# Designing a minibinder against a restriction endonuclease

A loop-rich protein surface poses a mixed chemical problem: charged groups and exposed backbone need partners once water is displaced, while nonpolar patches need a close fit. Here that surface belongs to a restriction endonuclease from Pseudomonadota, and the binder is a helical protein of 67 residues. Every structure and binding outcome below comes from computation, not experiment.

Target sequence: MREVEAIKTVHNGISFRSRTEARWAVFFDTLGLSFEYEKTHFDLPDSQRYLPDFFLPELNAWFEVKAENDAIVTEEAYKARLLAASKPGIRVWLAIGPPRAEIPNILTLDDWDVETPIEEILATSENRYRFLEDRRDKLVFWLQADSVTGGFRHSFMAGGPGTNTDHDRLPLLHGSVAIAYEKAMVQKW

Starting binder: VSERFIKRVEEGLDLAVEIYDKFIADGDDGDDTEEEKELMEDILKAYKDKDYRLAMRLLKFFIWRFQ

Computed backbone of the complex, before any changes:
């Protein structure tokens, strides 16, 4: 395979393998979330090794980034699913595409059977999340499901006090999160 | 749903019960734990109904609250 020299995607001294990953790094930096990029290898069953794209220490979450059309069959997405299945409570999230403010594009992998075809997971919109912020300008970040029909709310609060459904909170695309989404999307390389 | 996934749900439930006993059953703070109590009830119902994916989703939210 002929290697084509690509435009180097560098942000804060880190060279990213893709612009999509670099946009997520801009997002995290703008939001004030720490991250580690490609720093920890996992040994998986059957002598498989996995290097997640990001670790987010404040969220205690592994964050795998895939282009929209790659998620169906990539070996790394499958390895992320194996990691998610390795123990209860581990947070392994899959972002499909760049940071998108208006289209939830983060999947949680830990609540799926590894044997479920990825196509079924991708077709299930109820488990798609995005970052939101409490409208009272607190550093509280929600991974909110794209469920509109109510019932039990499925959210994760980060960076602040309270429960996942604090009655006095109203997570919105607002404040620092809105700025982070905008900066990540407009960044040029 | 595979047998491996059901075992993961059961392992998660064991952990959630351990957390519940340690932090919720012994801490009699009333309203401070009502949401956690309701979530545990929902988890147990999902498991009893064999809705293992729902049970796993609820387990992740329960366990995450104590990490």
């Amino acid at each position: 395979m002929r290697e084509v020299e690509a435009i180097k995607t560098v942000h804060n001294g880190i060279s990213f393998r893709s612009r999509t990953e670099a946009r997520w790094a801009v997002f995290f930096d703008t939001l004030g979330l720490s991250f580690e990029y490609e720093k920890t290898h996992f040994d998986l069953p059957d002598s498989q090794r996995y290097l997640p794209d990001f670790f987010l220490p404040e969220l205690n979450a592994w964050f795998e980034v895939k282009a929209e059309n790659d998620a169906i069959v990539t070996e790394e997405a499958y390895k992320a699913r194996l990691l998610a299945a390795s123990k209860p409570g581990i947070r392994v999230w899959l972002a499909i595409g760049p940071p998108r403010a208006e289209i939830p594009n983060i999947l949680t992998l830990d609540d799926w059977d590894v044997e479920t075809p990825i196509e079924e997971i991708l077709a299930t919109s109820e488990n798609r999340y995005r970052f939101l912020e409490d409208r009272r300008d607190k550093l509280v970040f929600w991974l909110q499901a794209d469920s509109v029909t109510g019932g039990f709310r499925h959210s994760f609060m980060a960076g602040g006090p309270g429960t996942n459904t604090d009655h006095d909170r109203l997570p919105l695309l607002h404040g620092s999160v809105a700025i982070a989404y905008e900066k990540a999307m407009v960044q040029k390389w | 749903v595979s047998e491996r996934f059901i075992k993961r749900v059961e392992e998660g439930l064991d952990l959630a019960v351990e957390i519940y006993d340690k932090f919720i059953a012994d801490g009699d703070d009333g309203d401070d734990t009502e949401e956690e109590k309701e979530l545990m009830e929902d988890i147990l119902k999902a498991y009893k109904d064999k809705d293992y994916r729902l049970a796993m989703r609820l387990l992740k939210f329960f366990i995450w609250r104590f990490q």

All swaps are in the binder. Each design is compared with the baseline, the best design so far.

## The first helix and its neighbors

Problem: What does F5L+D42T, in helices 1 and 2, do to the starting binder?

Solution: The calculation strongly disfavors it and finds no reliable pose. Binder F5 lies against target D111, W112 and D113, whereas D42 has no lasting contact. That makes the lost ring the likelier cause.

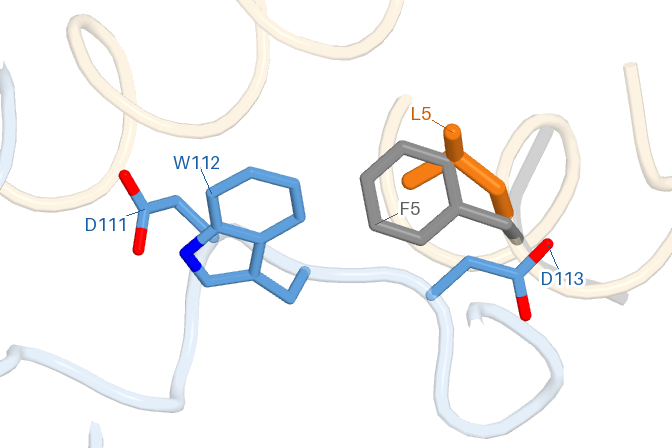
F5L is overlaid on the earlier pose beside target D111, W112 and D113, with the old side chain gray, the new one orange and target residues blue. Dashes in these pictures mark polar contacts in a single prediction; only those that persist from model to model count as bonds in the text.

Problem: How does F5L fare alone?

Solution: It is expected to be a much weaker binder, again without a dependable pose, so this swap suffices for the loss. Leucine is hydrophobic too, but probably cannot cover the target's D111–D113 stretch as a broad, flat ring does.

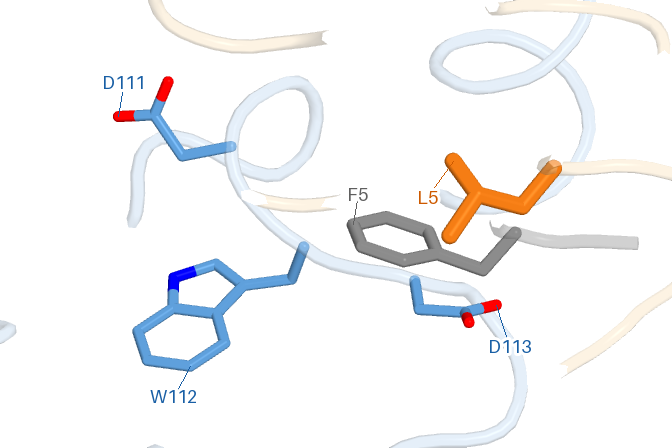
F5L is shown with target D111, W112 and D113.

## Helices 2 and 3 and the facing loops

Problem: What follows from E36H+R53L, in helices 2 and 3?

Solution: The pair is predicted to impair binding severely, leaving the pose uncertain. Binder E36 has no steady partner, but R53 forms salt bridges with target D111 and E126 and rests on W112. Leucine cannot pair with acids, a plausible but unisolated cause.

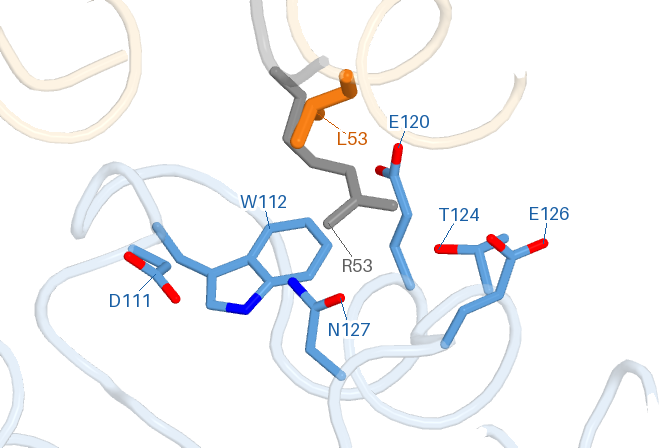
R53L appears near target D111, W112 and E126.

Problem: What happens with E35L, in helix 2?

Solution: This swap is predicted to improve binding and becomes the baseline. Glutamate's hydrogen bonds to target T163 and T165 give way to leucine's nonpolar contact with P161, and the pose shifts. Binder L15 reaches target P88, R57 reaches F156, and K60 trades its bond to T108 for one to the A84 backbone. Binder R8 loses its bonds to the target's D110 and W112 backbone. The gain may reflect this overall reseating.

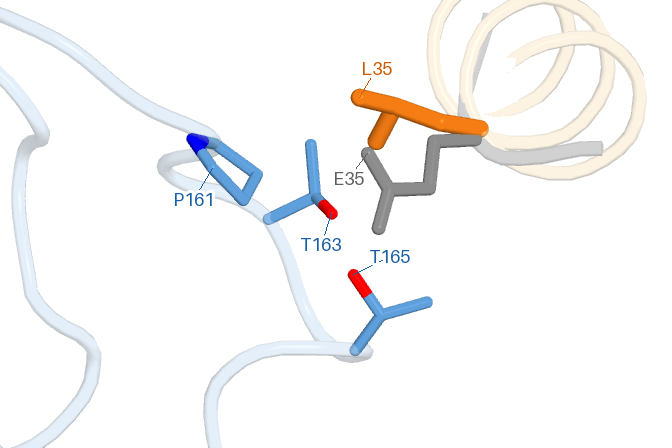
E35L is shown with target P161, T163 and T165, the old binder overlaid on the new pose.

Problem: How does R8V+R53W+K60Y, in helices 1 and 3, compare?

Solution: A far weaker binder is expected, with no trustworthy placement. In the baseline, binder R8 rests on target A85, R53 pairs with D111, and K60 bonds to the backbone of A84, K87, P88 and I90. Removing these positive charges beside an acidic loop is probably costly, though the blame cannot be divided.

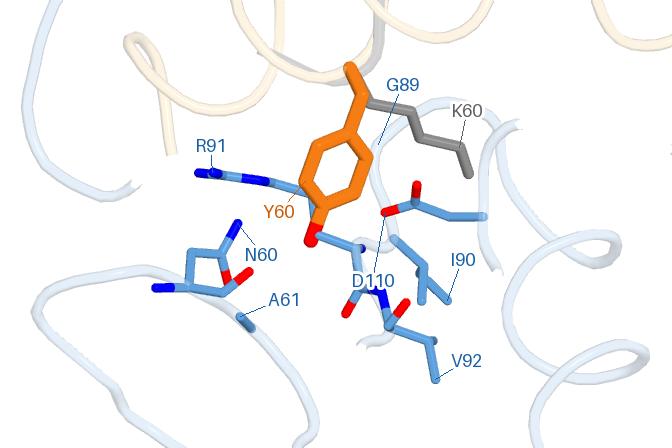
K60Y is overlaid on the earlier pose near target I90, R91 and D110.

Problem: What about G12V+I63M, in helices 1 and 3?

Solution: It is heavily disfavored by the calculation, and no convincing pose emerges. Binder G12 grazes target P88, while I63 sits against P88 and G89. Valine's added bulk or methionine's longer, flexible chain could spoil the fit at this turn.

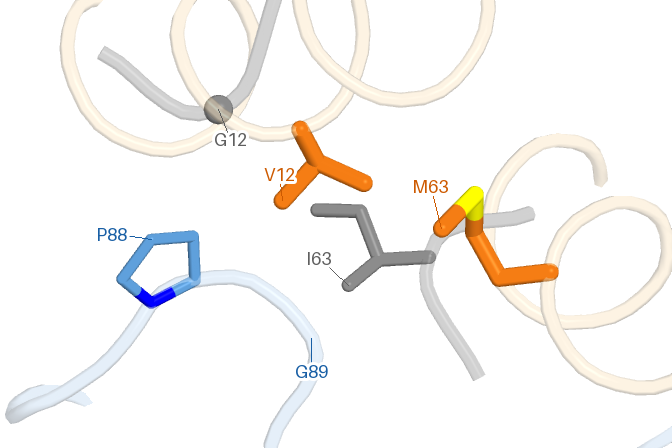
G12V and I63M are shown with target P88 and G89.

Problem: What is the effect of D42S, in helix 2?

Solution: It is predicted to impair binding. Aspartate only brushes target T163, while serine meets F152, and binder R53 gains a hydrogen bond to N127. However, binder R57 leaves target F156, and K60 loses its P88 backbone bond and R91 contact. These indirect losses may outweigh the gains.

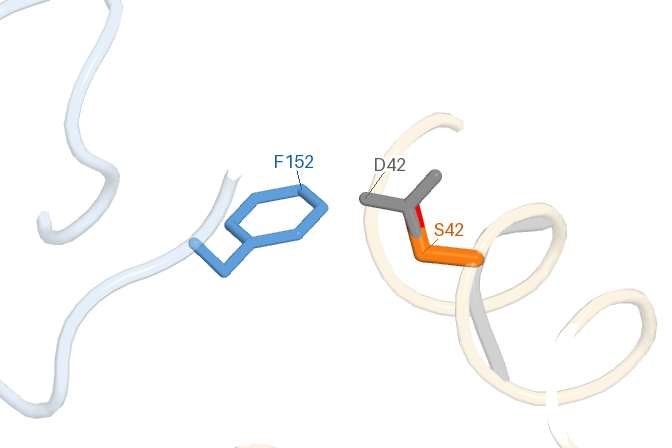
D42S is shown with target F152, the old binder overlaid on the new pose.

Problem: Where does E38A+I63Q, in helices 2 and 3, stand?

Solution: This design is expected to be a weaker binder. Position 38 loses a faint contact with target T165, and polar Q63 only skims the P88–G89 turn that isoleucine covers. Binder F61 gains target F156, but R57 loses it and L15 leaves P88. Poorer nonpolar coverage of the turn is a reasonable guess.

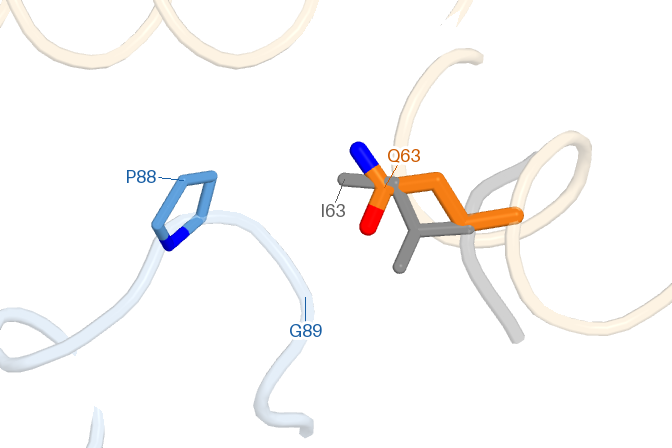
I63Q is shown with target P88 and G89.

Problem: What does R57G do in helix 3?

Solution: A large impairment of binding is predicted, and the pose becomes unreliable. Arginine forms a salt bridge with target D111 and lies against F156. Glycine can do neither and may also loosen the helix.

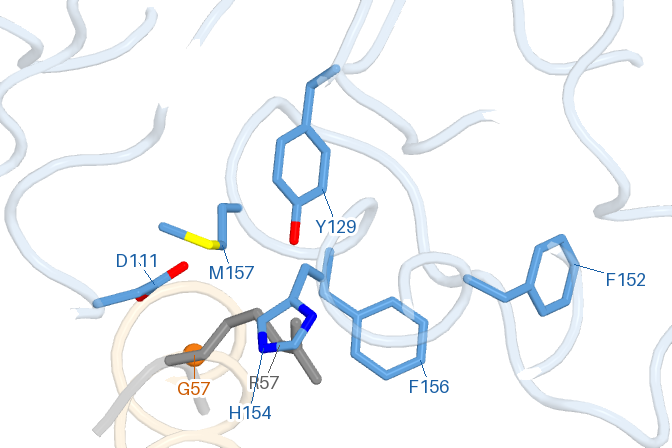
R57G appears among target D111, Y129 and F156.

## The binder's loops and the rim of the site

Problem: How does D28L+E36L+D51N, in two loops and helix 2, fare?

Solution: The calculation favors it, and all three swaps carry forward. None of these positions holds a steady target contact before or after. Elsewhere, binder R8 regains its bond to the target's D110 backbone, and D42 forms a salt bridge with R153. Shedding negative charge may ease the approach to an acidic patch, but no single swap can be credited.

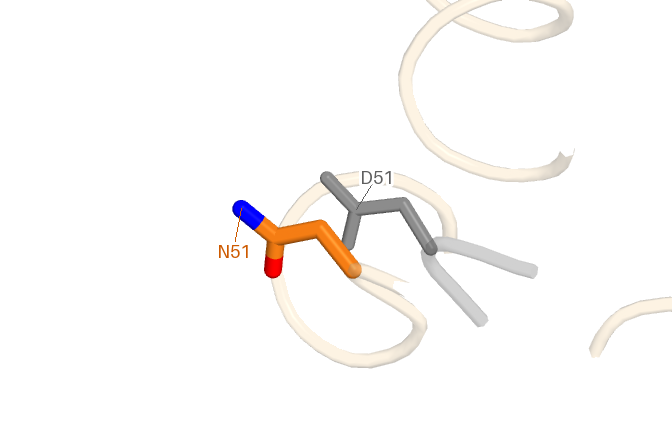
D51N is shown, with no target residue close enough to draw.

Problem: What comes of L54K, in helix 3?

Solution: The expected result is a weaker binder. Neither side chain engages the target steadily, and binder R8 loses its D110 backbone bond. The contacts offer little explanation, though leucine may support the binder's own fold.

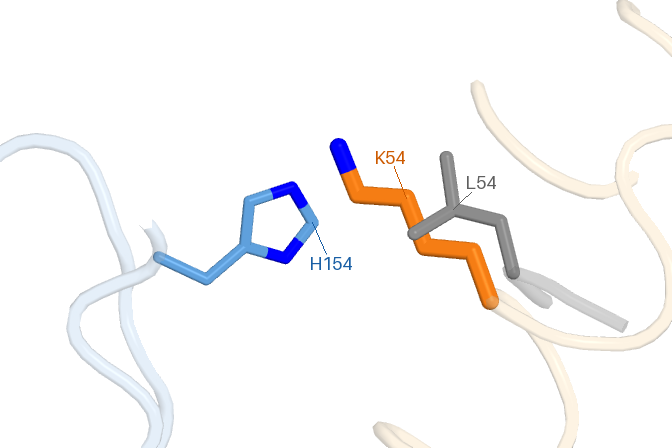
L54K is shown near target H154.

Problem: What follows from E38D+R53N+R65L, in helices 2 and 3?

Solution: The calculation disfavors it sharply and cannot place it with confidence. Binder E38 and R65 lack steady partners, whereas R53 pairs with target D111 and leans on W112. Short, neutral asparagine cannot keep that salt bridge. Position 53 is again suspect, though never changed alone.

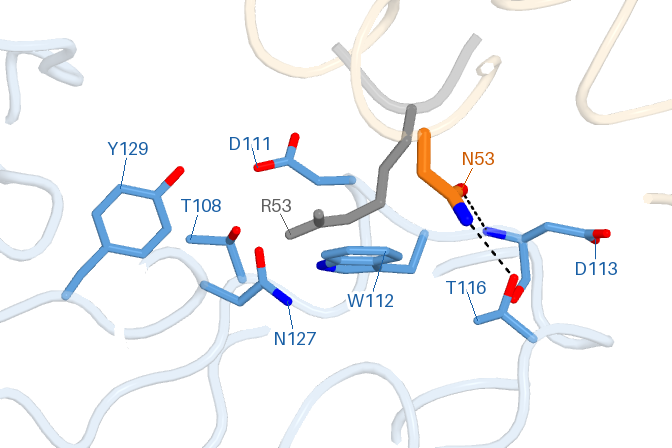
R53N appears near target D111 and W112.

Problem: How does S2G+L15F, at the N-terminus and in helix 1, compare?

Solution: It is predicted to impair binding greatly. Glycine keeps the backbone bond to target D113 but loses serine's side-chain bond, while F15 still meets P88. The links from binder R8 to target D110 and from D42 to R153 also vanish. Either the missing hydroxyl or the bulkier ring could be responsible.

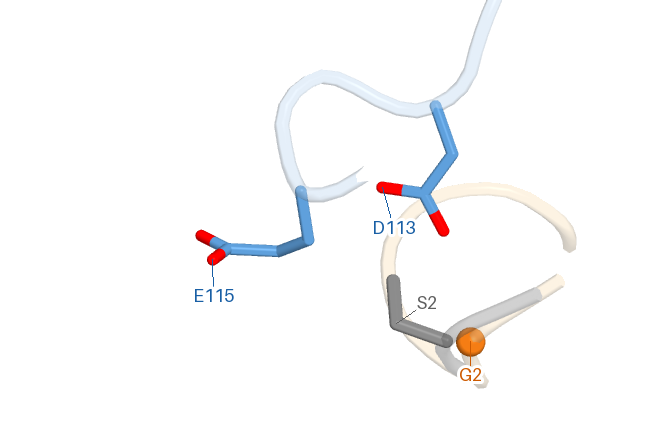
S2G is shown with target D113 and E115.

Problem: What does R8N+E38D, in helices 1 and 2, do?

Solution: This design is expected to be a stronger binder and becomes the baseline. Asparagine gives up arginine's bond to the target's D110 backbone and only brushes A85, while D38 comes lightly against N164 and T165. Binder D42 loses its salt bridge to target R153. The contacts do not explain the gain, but both lost links are evidently dispensable here.

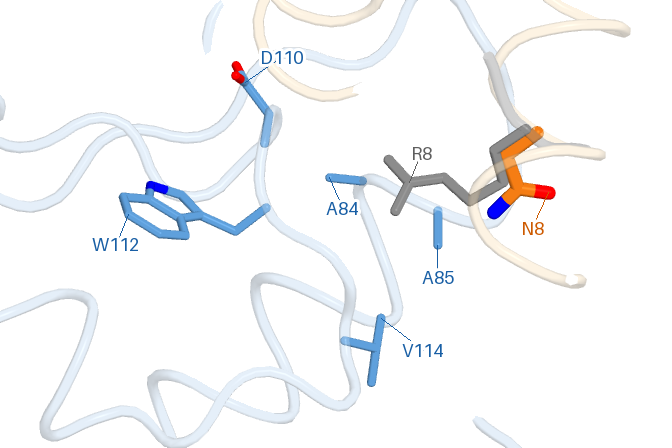
R8N appears near target A85, D110 and W112.

## Around the target's aspartates and proline turn

Problem: What happens with S2V+F5Y+R57Y, at the N-terminus and in helices 1 and 3?

Solution: Strongly disfavored by the calculation, it has no credible pose. In the baseline, binder S2 bonds to target D113, F5 covers D111–D113, and R57 pairs with D111 and bonds to Y129. Valine lacks the hydroxyl, Y57 lacks the charge, and Y5 adds a polar tip. Any of these might matter.

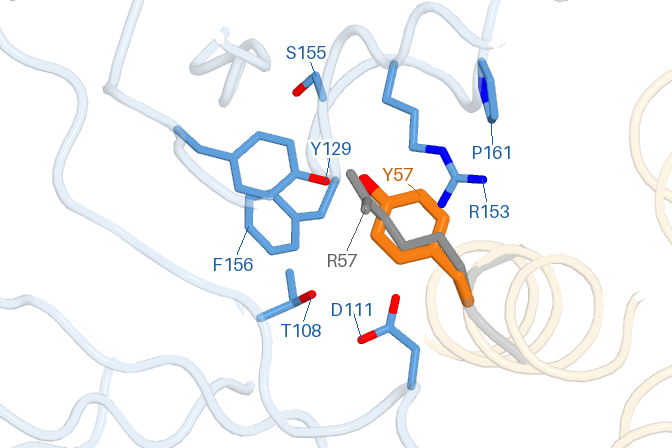
R57Y is overlaid on the earlier pose near target D111, Y129 and F156.

Problem: What is the effect of K60L, in helix 3?

Solution: It is predicted to impair binding drastically, leaving the pose unresolved. Lysine bonds to the target backbone at A84, P88 and I90 and lies alongside R91 and D110. Leucine has no hydrogen-bond donor in its side chain, so it probably leaves those carbonyls unsatisfied.

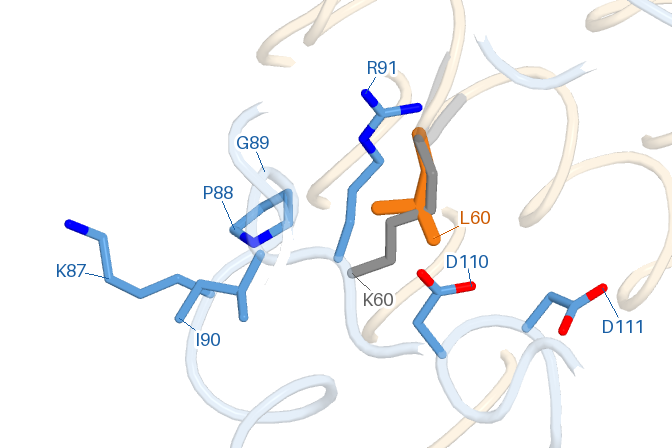
K60L is overlaid on the earlier pose near target P88, I90, R91 and D110.

Problem: Where does S2V+E11R+L35G, at the N-terminus and in helices 1 and 2, stand?

Solution: A much weaker binder is expected, with no settled pose. Binder E11 and L35 only graze target P88 and T163, respectively, while S2 bonds to D113. Losing serine's hydroxyl is one possible cause, alongside the charge reversal and a glycine within a helix.

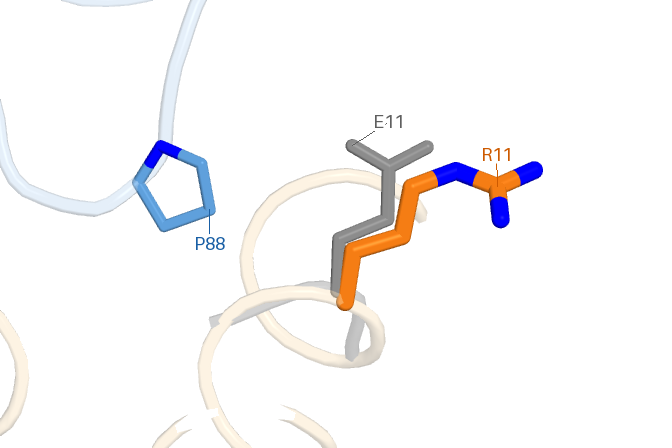
E11R is overlaid on the earlier pose near target P88.

Problem: How does L35E+K60S+F61Y, in helices 2 and 3, fare?

Solution: The calculation disfavors it. Binder E35 meets target N164 instead of brushing T163. S60 bonds to target R91 and D110 but loses lysine's backbone bonds, and Y61 keeps M157 while losing F156 and A158. Binder R4 and N8 gain bonds to the target's A85 backbone, but I63 leaves P88 and G89. The new polar contacts apparently fail to repay the losses.

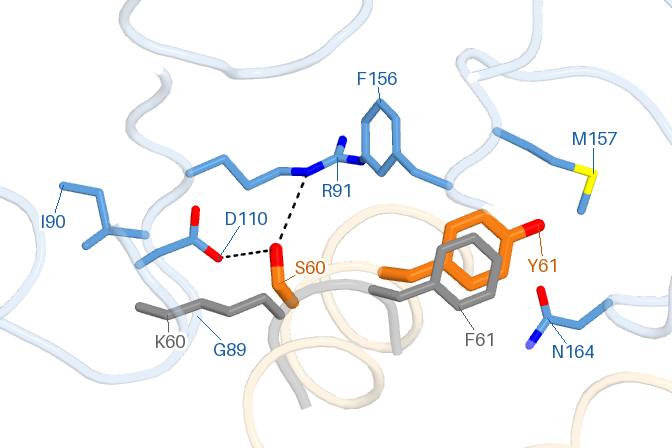
K60S and F61Y are shown with target R91, D110, F156 and M157.

## What this target wants

The best design carries R8N+D28L+E35L+E36L+E38D+D51N. It is expected to be a much stronger binder than the start, and its interface is predicted with confidence.

Final binder: VSERFIKNVEEGLDLAVEIYDKFIADGLDGDDTELLKDLMEDILKAYKDKNYRLAMRLLKFFIWRFQ

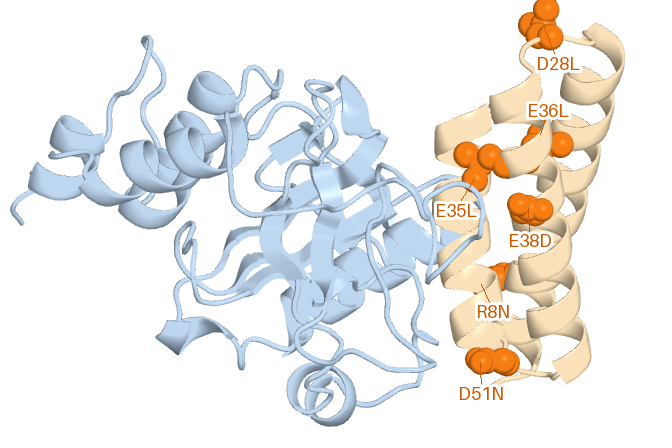
The whole final complex shows the target in pale blue, the binder in pale orange and the side chains that differ from the start as orange spheres.

The predictions favor an aromatic ring at binder F5 against target D111–D113, a long positive side chain at R57 for D111, and lysine at 60 for the backbone around P88. Single swaps support each of these. Combined swaps also suggest keeping binder R53 for target D111, the S2 hydroxyl for D113, branched nonpolar I63 for P88–G89, and F61 for F156–A158. Binder L39, M56 and W64 contact target T163, D111 and the E58–N60 stretch, respectively, but remain untested.

The gains come at the periphery, where the predictions favor leucine at binder position 35 and fewer acidic side chains, although D42 and L54 are best retained. They argue against shrinking the F5 ring, removing the positive charges at 53, 57 and 60, or disturbing the fit against the target's proline turn.